# Mutations in a minibinder against phosphoribosyl-AMP cyclohydrolase

The target is phosphoribosyl-AMP cyclohydrolase from Actinomycetota.

Target sequence: MALDPELTAQLKRNDDGLFAAVAQERSTGQVLMVAWMDDAALERTLATRRATYYSRSRQEYWVKGETSGHTQYVHDARLDCDGDTILLVVDQVGAACHTGNHSCFDTPSLSFEIDDGQTREEQAQARPGAAGAASS

Starting binder sequence: SLEEALKILEELKKEGKKYEVEVEMGAKGRAIVWIRKGKKYYHLPNSVPKEKAEEVKKLFEKDPVEAARKLGLKKVNVFEN

In silico complex, binder last:
């Protein structure tokens, strides 16, 4: 199935002809992973409903889960407003990540030290006279 | 392996139903060649040079087993929807 010409005109590809694809789990809304596609990978994904990506390091197309069985069946696909990223809404079988995690983002948080805003609000909420604040 | 790929393609050839060989053109001189038969999809080869895509398509249309031998095909992955 050929890509819609209107879609093809809107897609913005990097110097290697690639754009990002984000896989989101349909049932939970969880972001599972990010990978690369070109037009052929997207055409195949839409035609088969099997998420198909391009591996830069292997210089190959690959169908998610073709070896492991941890497949991604695609229910919907959308282009972002800038035209450089595809969202795939998928049913994920098993782990999306090679680490064994369900999501590739099941990793420790990159927390920030907050030395204003939240800290002041927490201190204000703890103060005896801070009753009635909208954020409380 | 080539041996596993040939087994898959021998079964495809023996079933006698019509199949279609499809080509999707990618960026930067690459393409995908696939076989579709009913609800089954055969991913082969994982990537080919753009300038050889039509030649590869014709080889698989003529005889998928001999095409695989000639190309030294390393694998075929089968998907069914």
């Amino acid at each position: 199935m050929a890509l819609d010409p209107e879609l093809t005109a809107q897609l913005k590809r990097n110097d290697d002809g690639l754009f990002a694809a984000v896989a989101q789990e349909r049932s939970t809304g969880q972001v599972l992973m990010v990978a690369w596609m070109d037009d052929a990978a997207l055409e195949r994904t839409l035609a088969t409903r099997r998420a198909t990506y391009y591996s830069r390091s292997r210089q190959e197309y690959w169908v998610k889960g073709e070896t492991s069985g941890h497949t991604q069946y695609v229910h919907d696909a959308r282009l972002d407003c800038d035209g450089d990223t595809i969202l795939l809404v998928v049913d994920q079988v098993g782990a999306a990540c090679h680490t064994g995690n369900h999501s590739c983002f099941d990793t420790p948080s990159l927390s920030f030290e907050i030395d204003d805003g939240q800290t002041r609000e927490e201190q204000a909420q703890a103060r005896p006279g801070a009753a009635g604040a909208a954020s409380s | 392996s080539l041996e596993e790929a040939l087994k898959i393609l021998e079964e495809l050839k023996k079933e006698g139903k019509k199949y279609e060989v499809e080509v999707e053109m990618g960026a930067k001189g690459r393409a995908i060649v696939w076989i579709r038969k009913g609800k089954k999809y055969y991913h082969l080869p994982n990537s080919v040079p753009k300038e050889k895509a039509e030649e590869v398509k014709k080889l698989f249309e003529k005889d998928p087993v001999e095409a695989a031998r000639k190309l030294g095909l390393k694998k075929v992955n089968v998907f069914e929807n």

All structures and outcomes are computational predictions, assessed at the binding interface rather than measured.

## 1. Design I32→F

I32→F weakens predicted binding. In the binder's second strand, I32 rests against target A40, R44 and Y61. The variant cannot be placed reliably on the target, so its contacts are unknown, but the aromatic ring may be too bulky for this site.

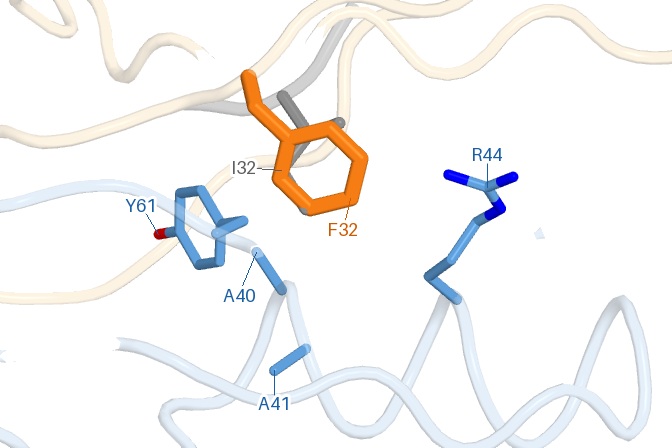
I32→F near target A40, A41, R44 and Y61, with the old side chain gray, the new one orange and target residues blue. Here and below, any dashes link polar atoms that lie close in one sampled model; some don't hold up in repeat predictions, and the text doesn't count them.

## 2. Design E24→V

Introducing E24→V is expected to raise binding greatly. In the first strand, binder E24 lies against target A40 and E43, bringing negative charges together. Valine keeps this packing and also reaches target R44, so relief of repulsion by a compact nonpolar group probably explains the gain. This design becomes the parent sequence.

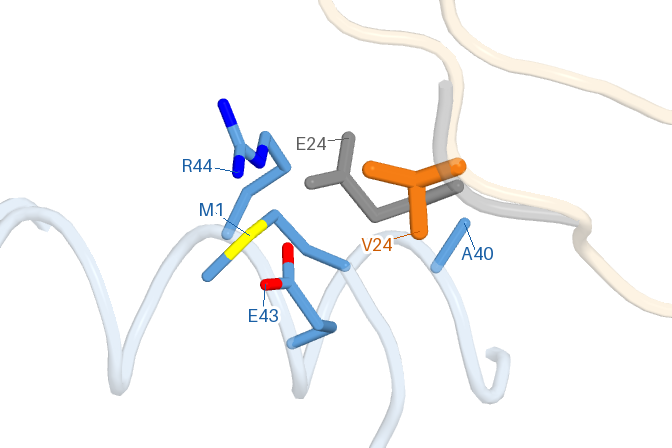
E24→V near target M1, A40, E43 and R44.

## 3. Design I32→A + H43→N + S47→T

Engineered into the parent sequence, I32→A + H43→N + S47→T tightens modelled binding. Binder A32 retains only target Y61 as a partner, while third-strand position 43 trades target V63 and E66 for R44. Loop residue T47 stays against target Y61 and adds a hydrogen bond to the Q59 backbone.

The binder also repositions: its A27 meets target Y54, its R30 meets Q59, and its K28 forms a backbone-to-backbone hydrogen bond with D16. The smaller alanine may permit this fit, but no mutation is isolated. All three are carried forward in the new parent sequence.

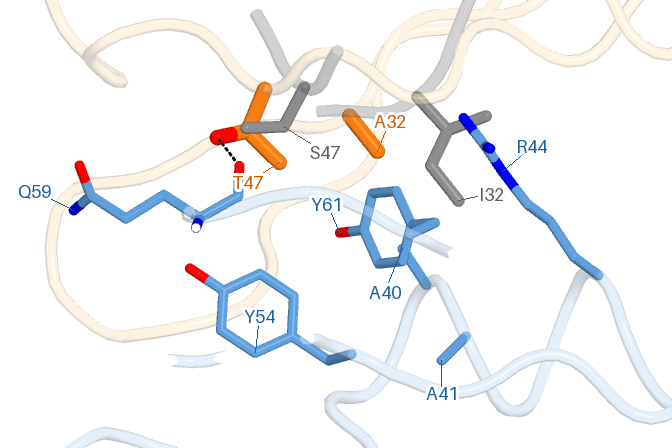
I32→A and S47→T near target A40, A41, R44, Y54, Q59 and Y61.

## 4. Design V33→Q + R36→Y + K75→N

With V33→Q + R36→Y + K75→N in place, the target is predicted to be engaged far worse than by the parent sequence. In the binder's second strand, Q33 keeps the backbone hydrogen bond to target R44, and Y36 gives up a marginal contact with M1. Loop position 75 loses its salt bridge to target E66. The binder moves and its backbone bond to target D16 breaks, which may add to the loss.

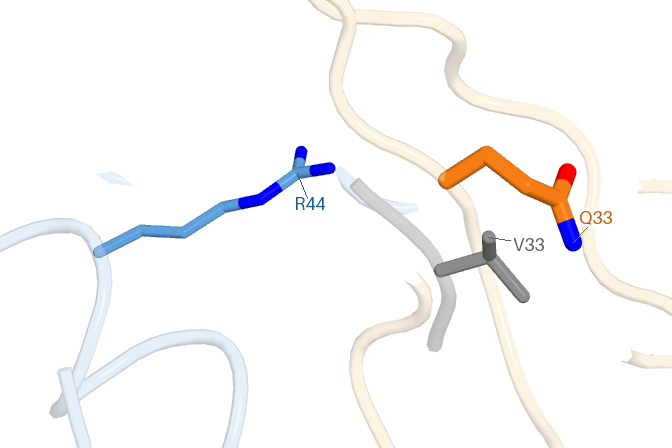
V33→Q beside target R44.

## 5. Design V33→Q

For V33→Q alone, the computed verdict is a greatly impaired binder. Here position 33 loses its backbone bond to target R44, and the binder's contacts with Y54 and Q59 and its backbone bond to D16 disappear. This mutation could therefore account for the preceding result. Branched valine may support the strand better than flexible, polar glutamine.

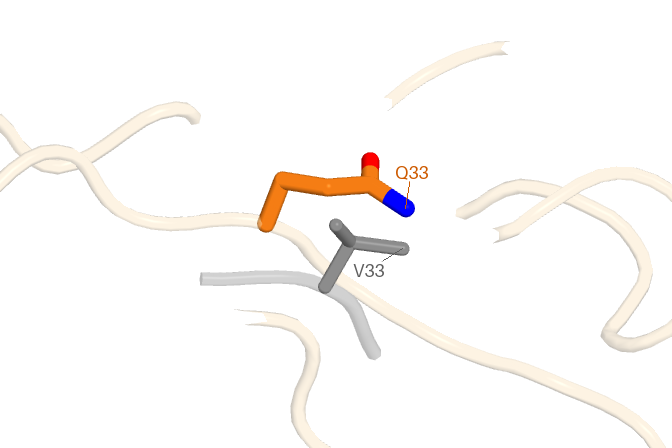
V33→Q, with no target residue near enough to draw.

## 6. Design E22→D + R30→Q + R36→K

E22→D + R30→Q + R36→K weakens predicted binding. Shortening first-strand E22 withdraws a negative charge from target E43, and binder K36 forms a salt bridge with that residue. Both changes look favorable, but second-strand Q30 loses the contact arginine makes with target Q59. That loss may outweigh them, although the effects are not separated.

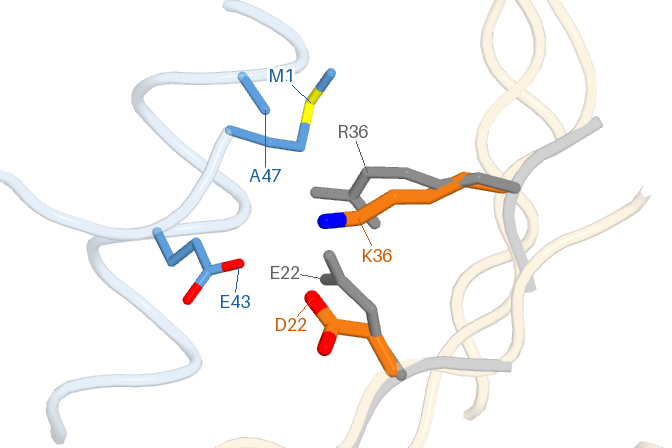
R36→K and E22→D near target M1, E43 and A47.

## 7. Design K28→H + P45→V + K74→N

Introducing K28→H + P45→V + K74→N is expected to lower binding sharply. All three sit in binder loops. Position 28 lets go of target D16, position 45 exchanges a backbone bond with Y61 for a glancing contact with N101, and position 74 loses its salt bridge to E60. The binder shifts, plausibly because several anchors fail together.

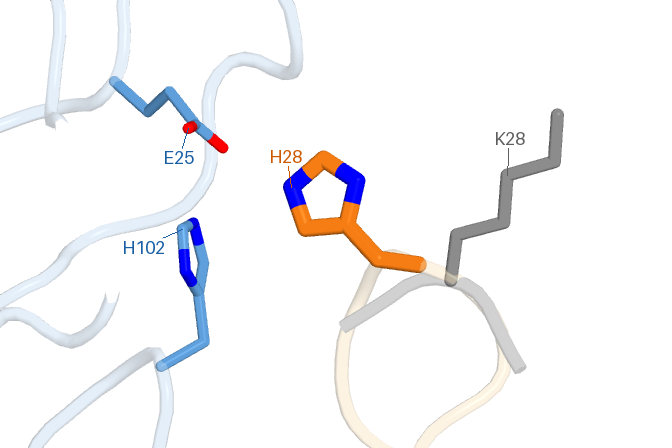
K28→H near target E25 and H102, with the old binder superimposed on the new pose.

## 8. Design K28→H

Engineered alone into the parent sequence, K28→H greatly loosens modelled binding. Histidine still touches target D16, but the backbone hydrogen bond is gone. The binder moves, parting its R30 from target Q59 and its K74 from packing against E60. A rigid ring appears to suit this loop less well than a long, positive side chain beside acidic target D15 and D16.

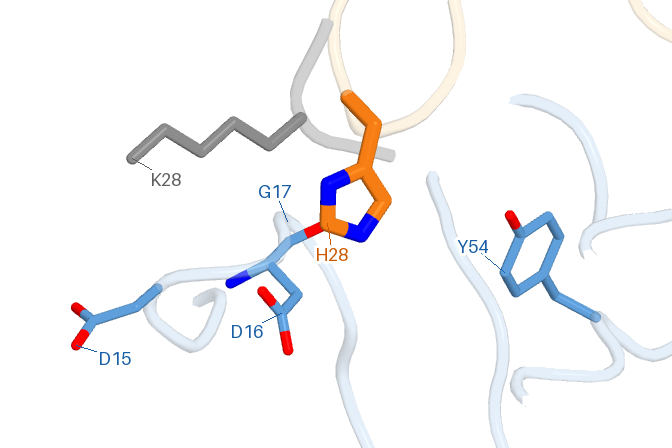
K28→H near target D15, D16, G17 and Y54.

## 9. Design K74→E + K75→H + N77→L

With K74→E + K75→H + N77→L in place, predicted engagement is about equal to that of the parent sequence, which is retained. The binder loses its salt bridges to target E60 and E66, while fourth-strand L77 settles against target V63 and E66, which asparagine only grazes. Either the bridges contribute little or the new packing compensates.

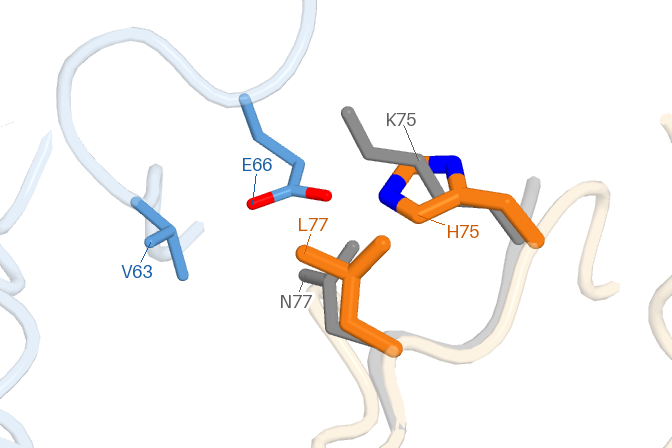
N77→L and K75→H near target V63 and E66.

## 10. Design V24→S + N43→L + T47→D

The V24→S + N43→L + T47→D variant is computed to be a much poorer binder. Binder S24 hydrogen-bonds to target E43, and L43 spreads across target R44, Y61, W62 and V63. Binder D47 bonds to target Y54 instead of the Q59 backbone. These additions apparently cannot replace the parent arrangement, including the lost backbone bond between binder K28 and target D16.

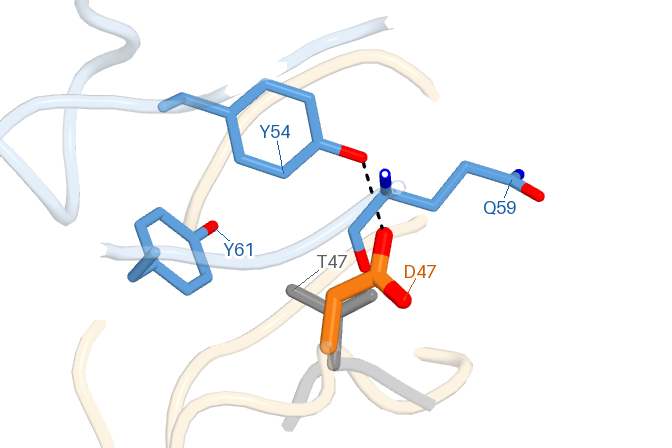
T47→D near target Y54, Q59 and Y61.

## 11. Design K28→N

K28→N strongly weakens predicted binding. Although the binder shifts, asparagine keeps both the packing and the backbone bond with target D16, so local contacts do not explain the result. As with histidine, losing lysine's length or full positive charge near an acidic loop may matter.

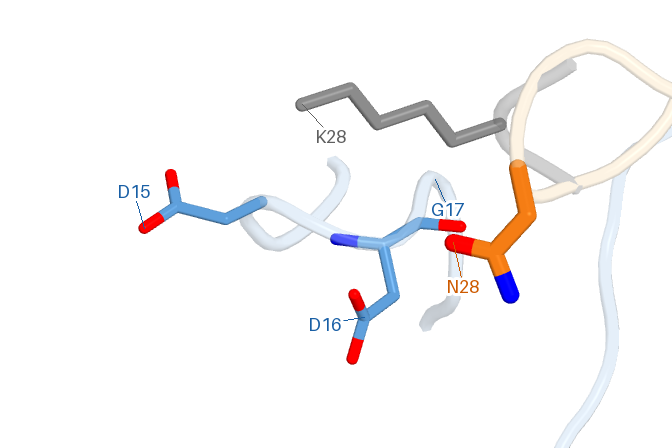
K28→N near target D15, D16 and G17.

## 12. Design A32→Q

Introducing A32→Q is expected to lower binding substantially. Glutamine remains against target Y61 and adds packing and a hydrogen bond with R44. However, the binder is displaced, its A27 and R30 leave target Y54 and Q59, and the backbone bond to D16 breaks. Making room for a longer side chain seems to cost more than it returns.

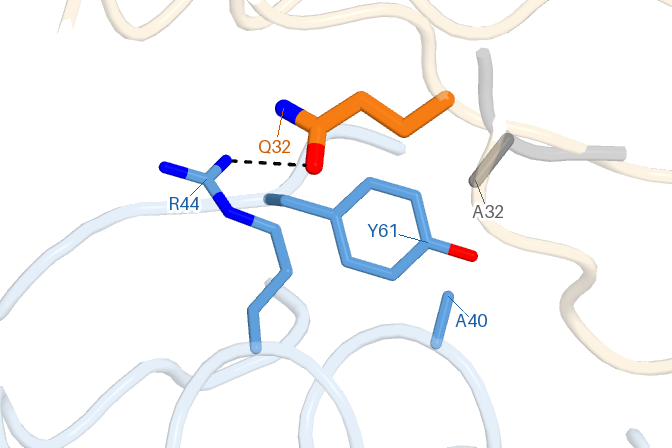
A32→Q near target A40, R44 and Y61.

## 13. Design A5→V

Engineered into the parent sequence, A5→V leaves modelled binding about the same and is not carried forward. Neither residue at this first-helix position makes a stable target contact. Binder K74 loses its salt bridge to target E60 without evident cost, suggesting that this bridge is dispensable.

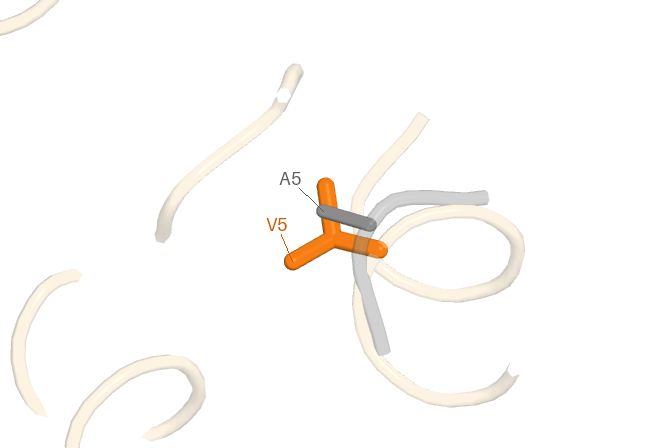
A5→V, with no target residue near enough to draw.

## 14. Design F79→E

With F79→E in place, predicted engagement is far poorer than with the parent sequence. In the fourth strand, binder F79 lies against target T48, R50 and V63. No reliable placement emerges for the variant, so new contacts cannot be assigned. A carboxylate probably cannot replace the ring's broad nonpolar surface, even near an arginine.

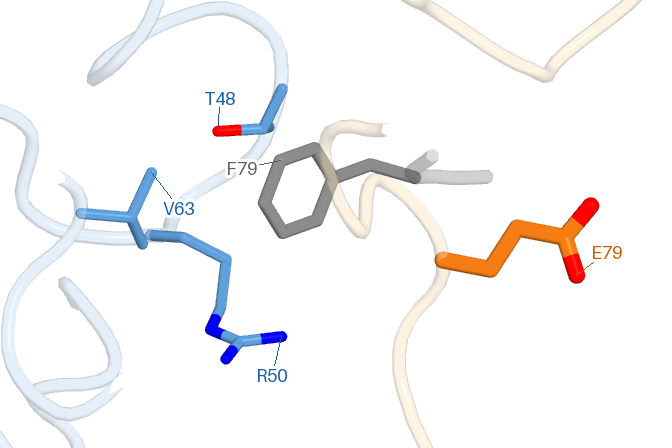
F79→E near target T48, R50 and V63, with the variant superimposed on the earlier design's pose.

## 15. Design A32→W + K75→N + N77→Y

For A32→W + K75→N + N77→Y, the computed verdict is a severely impaired binder. Binder W32 spans target A40, R44, T52 and Y61. Binder Y77 leans on target E66, while position 75 loses its salt bridge there. The binder shifts and sheds the same D16, Y54 and Q59 interactions as with A32→Q, which points to bulk at position 32 without isolating it.

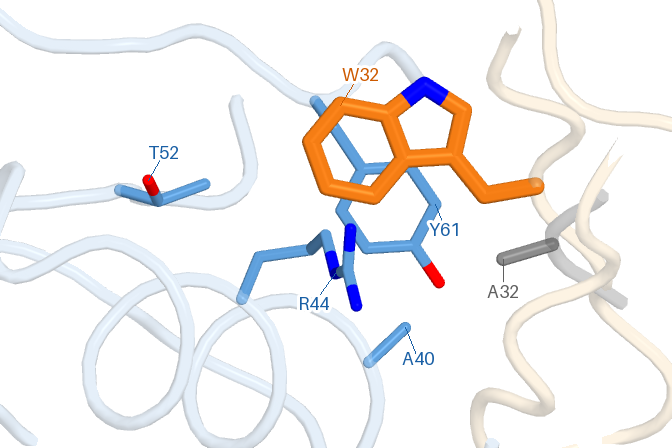
A32→W near target A40, R44, T52 and Y61.

## 16. Design A27→P

A27→P greatly weakens predicted binding. In the first strand, binder A27 touches target Y54 and hydrogen-bonds through its backbone to D38. Proline contacts target L18, D38 and Y54 but loses that bond, probably because it has no backbone amide hydrogen to donate.

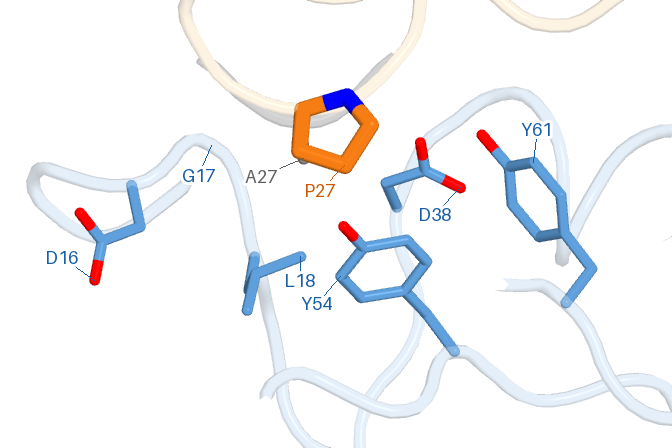
A27→P near target D16, G17, L18, D38, Y54 and Y61.

## 17. Design V24→L

Introducing V24→L is expected to lower binding sharply. Leucine reaches beyond target A40 to E43 and R44, but binder A27 loses its hold on target D38 and Y54, and K28 loses its backbone bond to D16. Position 24 thus appears to need compactness as well as nonpolar character.

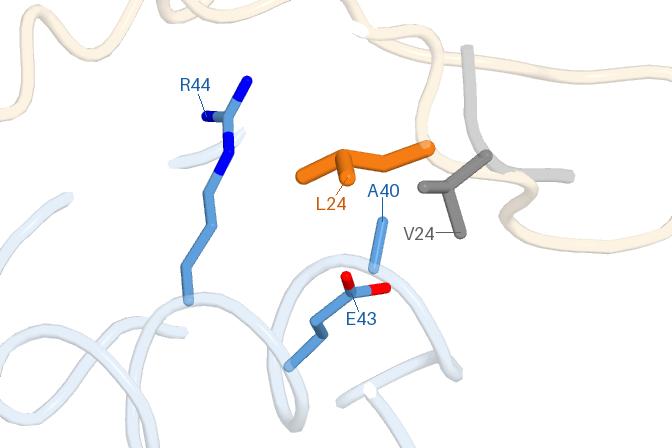
V24→L near target A40, E43 and R44.

## 18. Design A27→V + K74→E + K75→H

Engineered into the parent sequence, A27→V + K74→E + K75→H greatly loosens modelled binding. Binder V27 contacts target D16, L18, D38 and Y54 but lacks the backbone bond to D38, and the salt bridges to target E60 and E66 vanish. Both lysine mutations are tolerated alongside N77→L, so crowding at position 27 is the likelier cause, though it is not isolated.

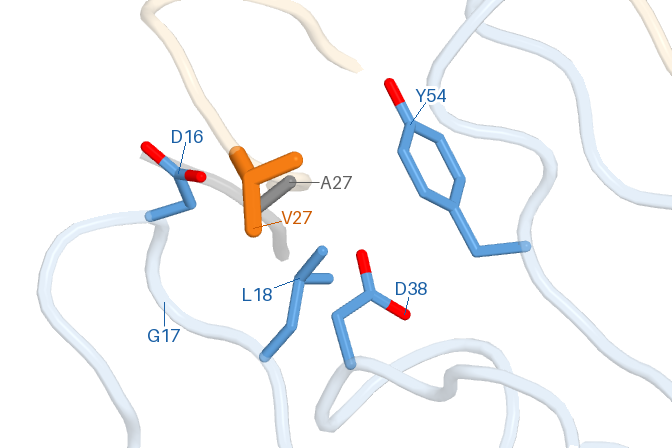
A27→V near target D16, G17, L18, D38 and Y54.

## What the predictions favor

The best design is design 3, carrying E24→V + I32→A + H43→N + S47→T. Its interface is modelled with confidence, and its predicted binding is far better than that of the starting sequence.

Final binder sequence: SLEEALKILEELKKEGKKYEVEVVMGAKGRAAVWIRKGKKYYNLPNTVPKEKAEEVKKLFEKDPVEAARKLGLKKVNVFEN

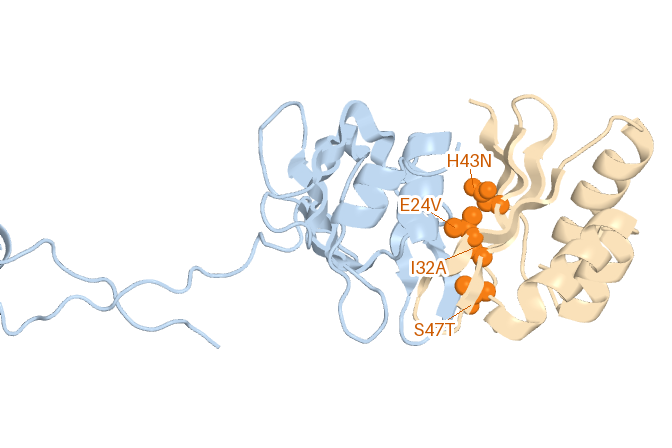
The final complex, with the target pale blue, the binder pale orange and side chains that differ from the start as orange spheres.

The predictions favor compact nonpolar binder residues: valine at 24 against target A40, alanine at 32 against Y61, and alanine at 27, whose backbone bonds to D38. They also favor lysine at 28 beside target D16, valine at 33 with its backbone bond to R44, and phenylalanine at 79 against T48, R50 and V63. Binder R30, P45 and the small polar N43 and T47 belong to the preferred interface, but are tested only in combinations. The salt bridges from binder K74 and K75 appear more negotiable.

The predictions disfavor acidic residues at binder positions 24 and 79, leucine at 24, larger side chains at 27 and 32, histidine or asparagine at 28, and glutamine at 33. Extra local packing generally fails to help when it costs the backbone hydrogen bonds to target D16 or D38.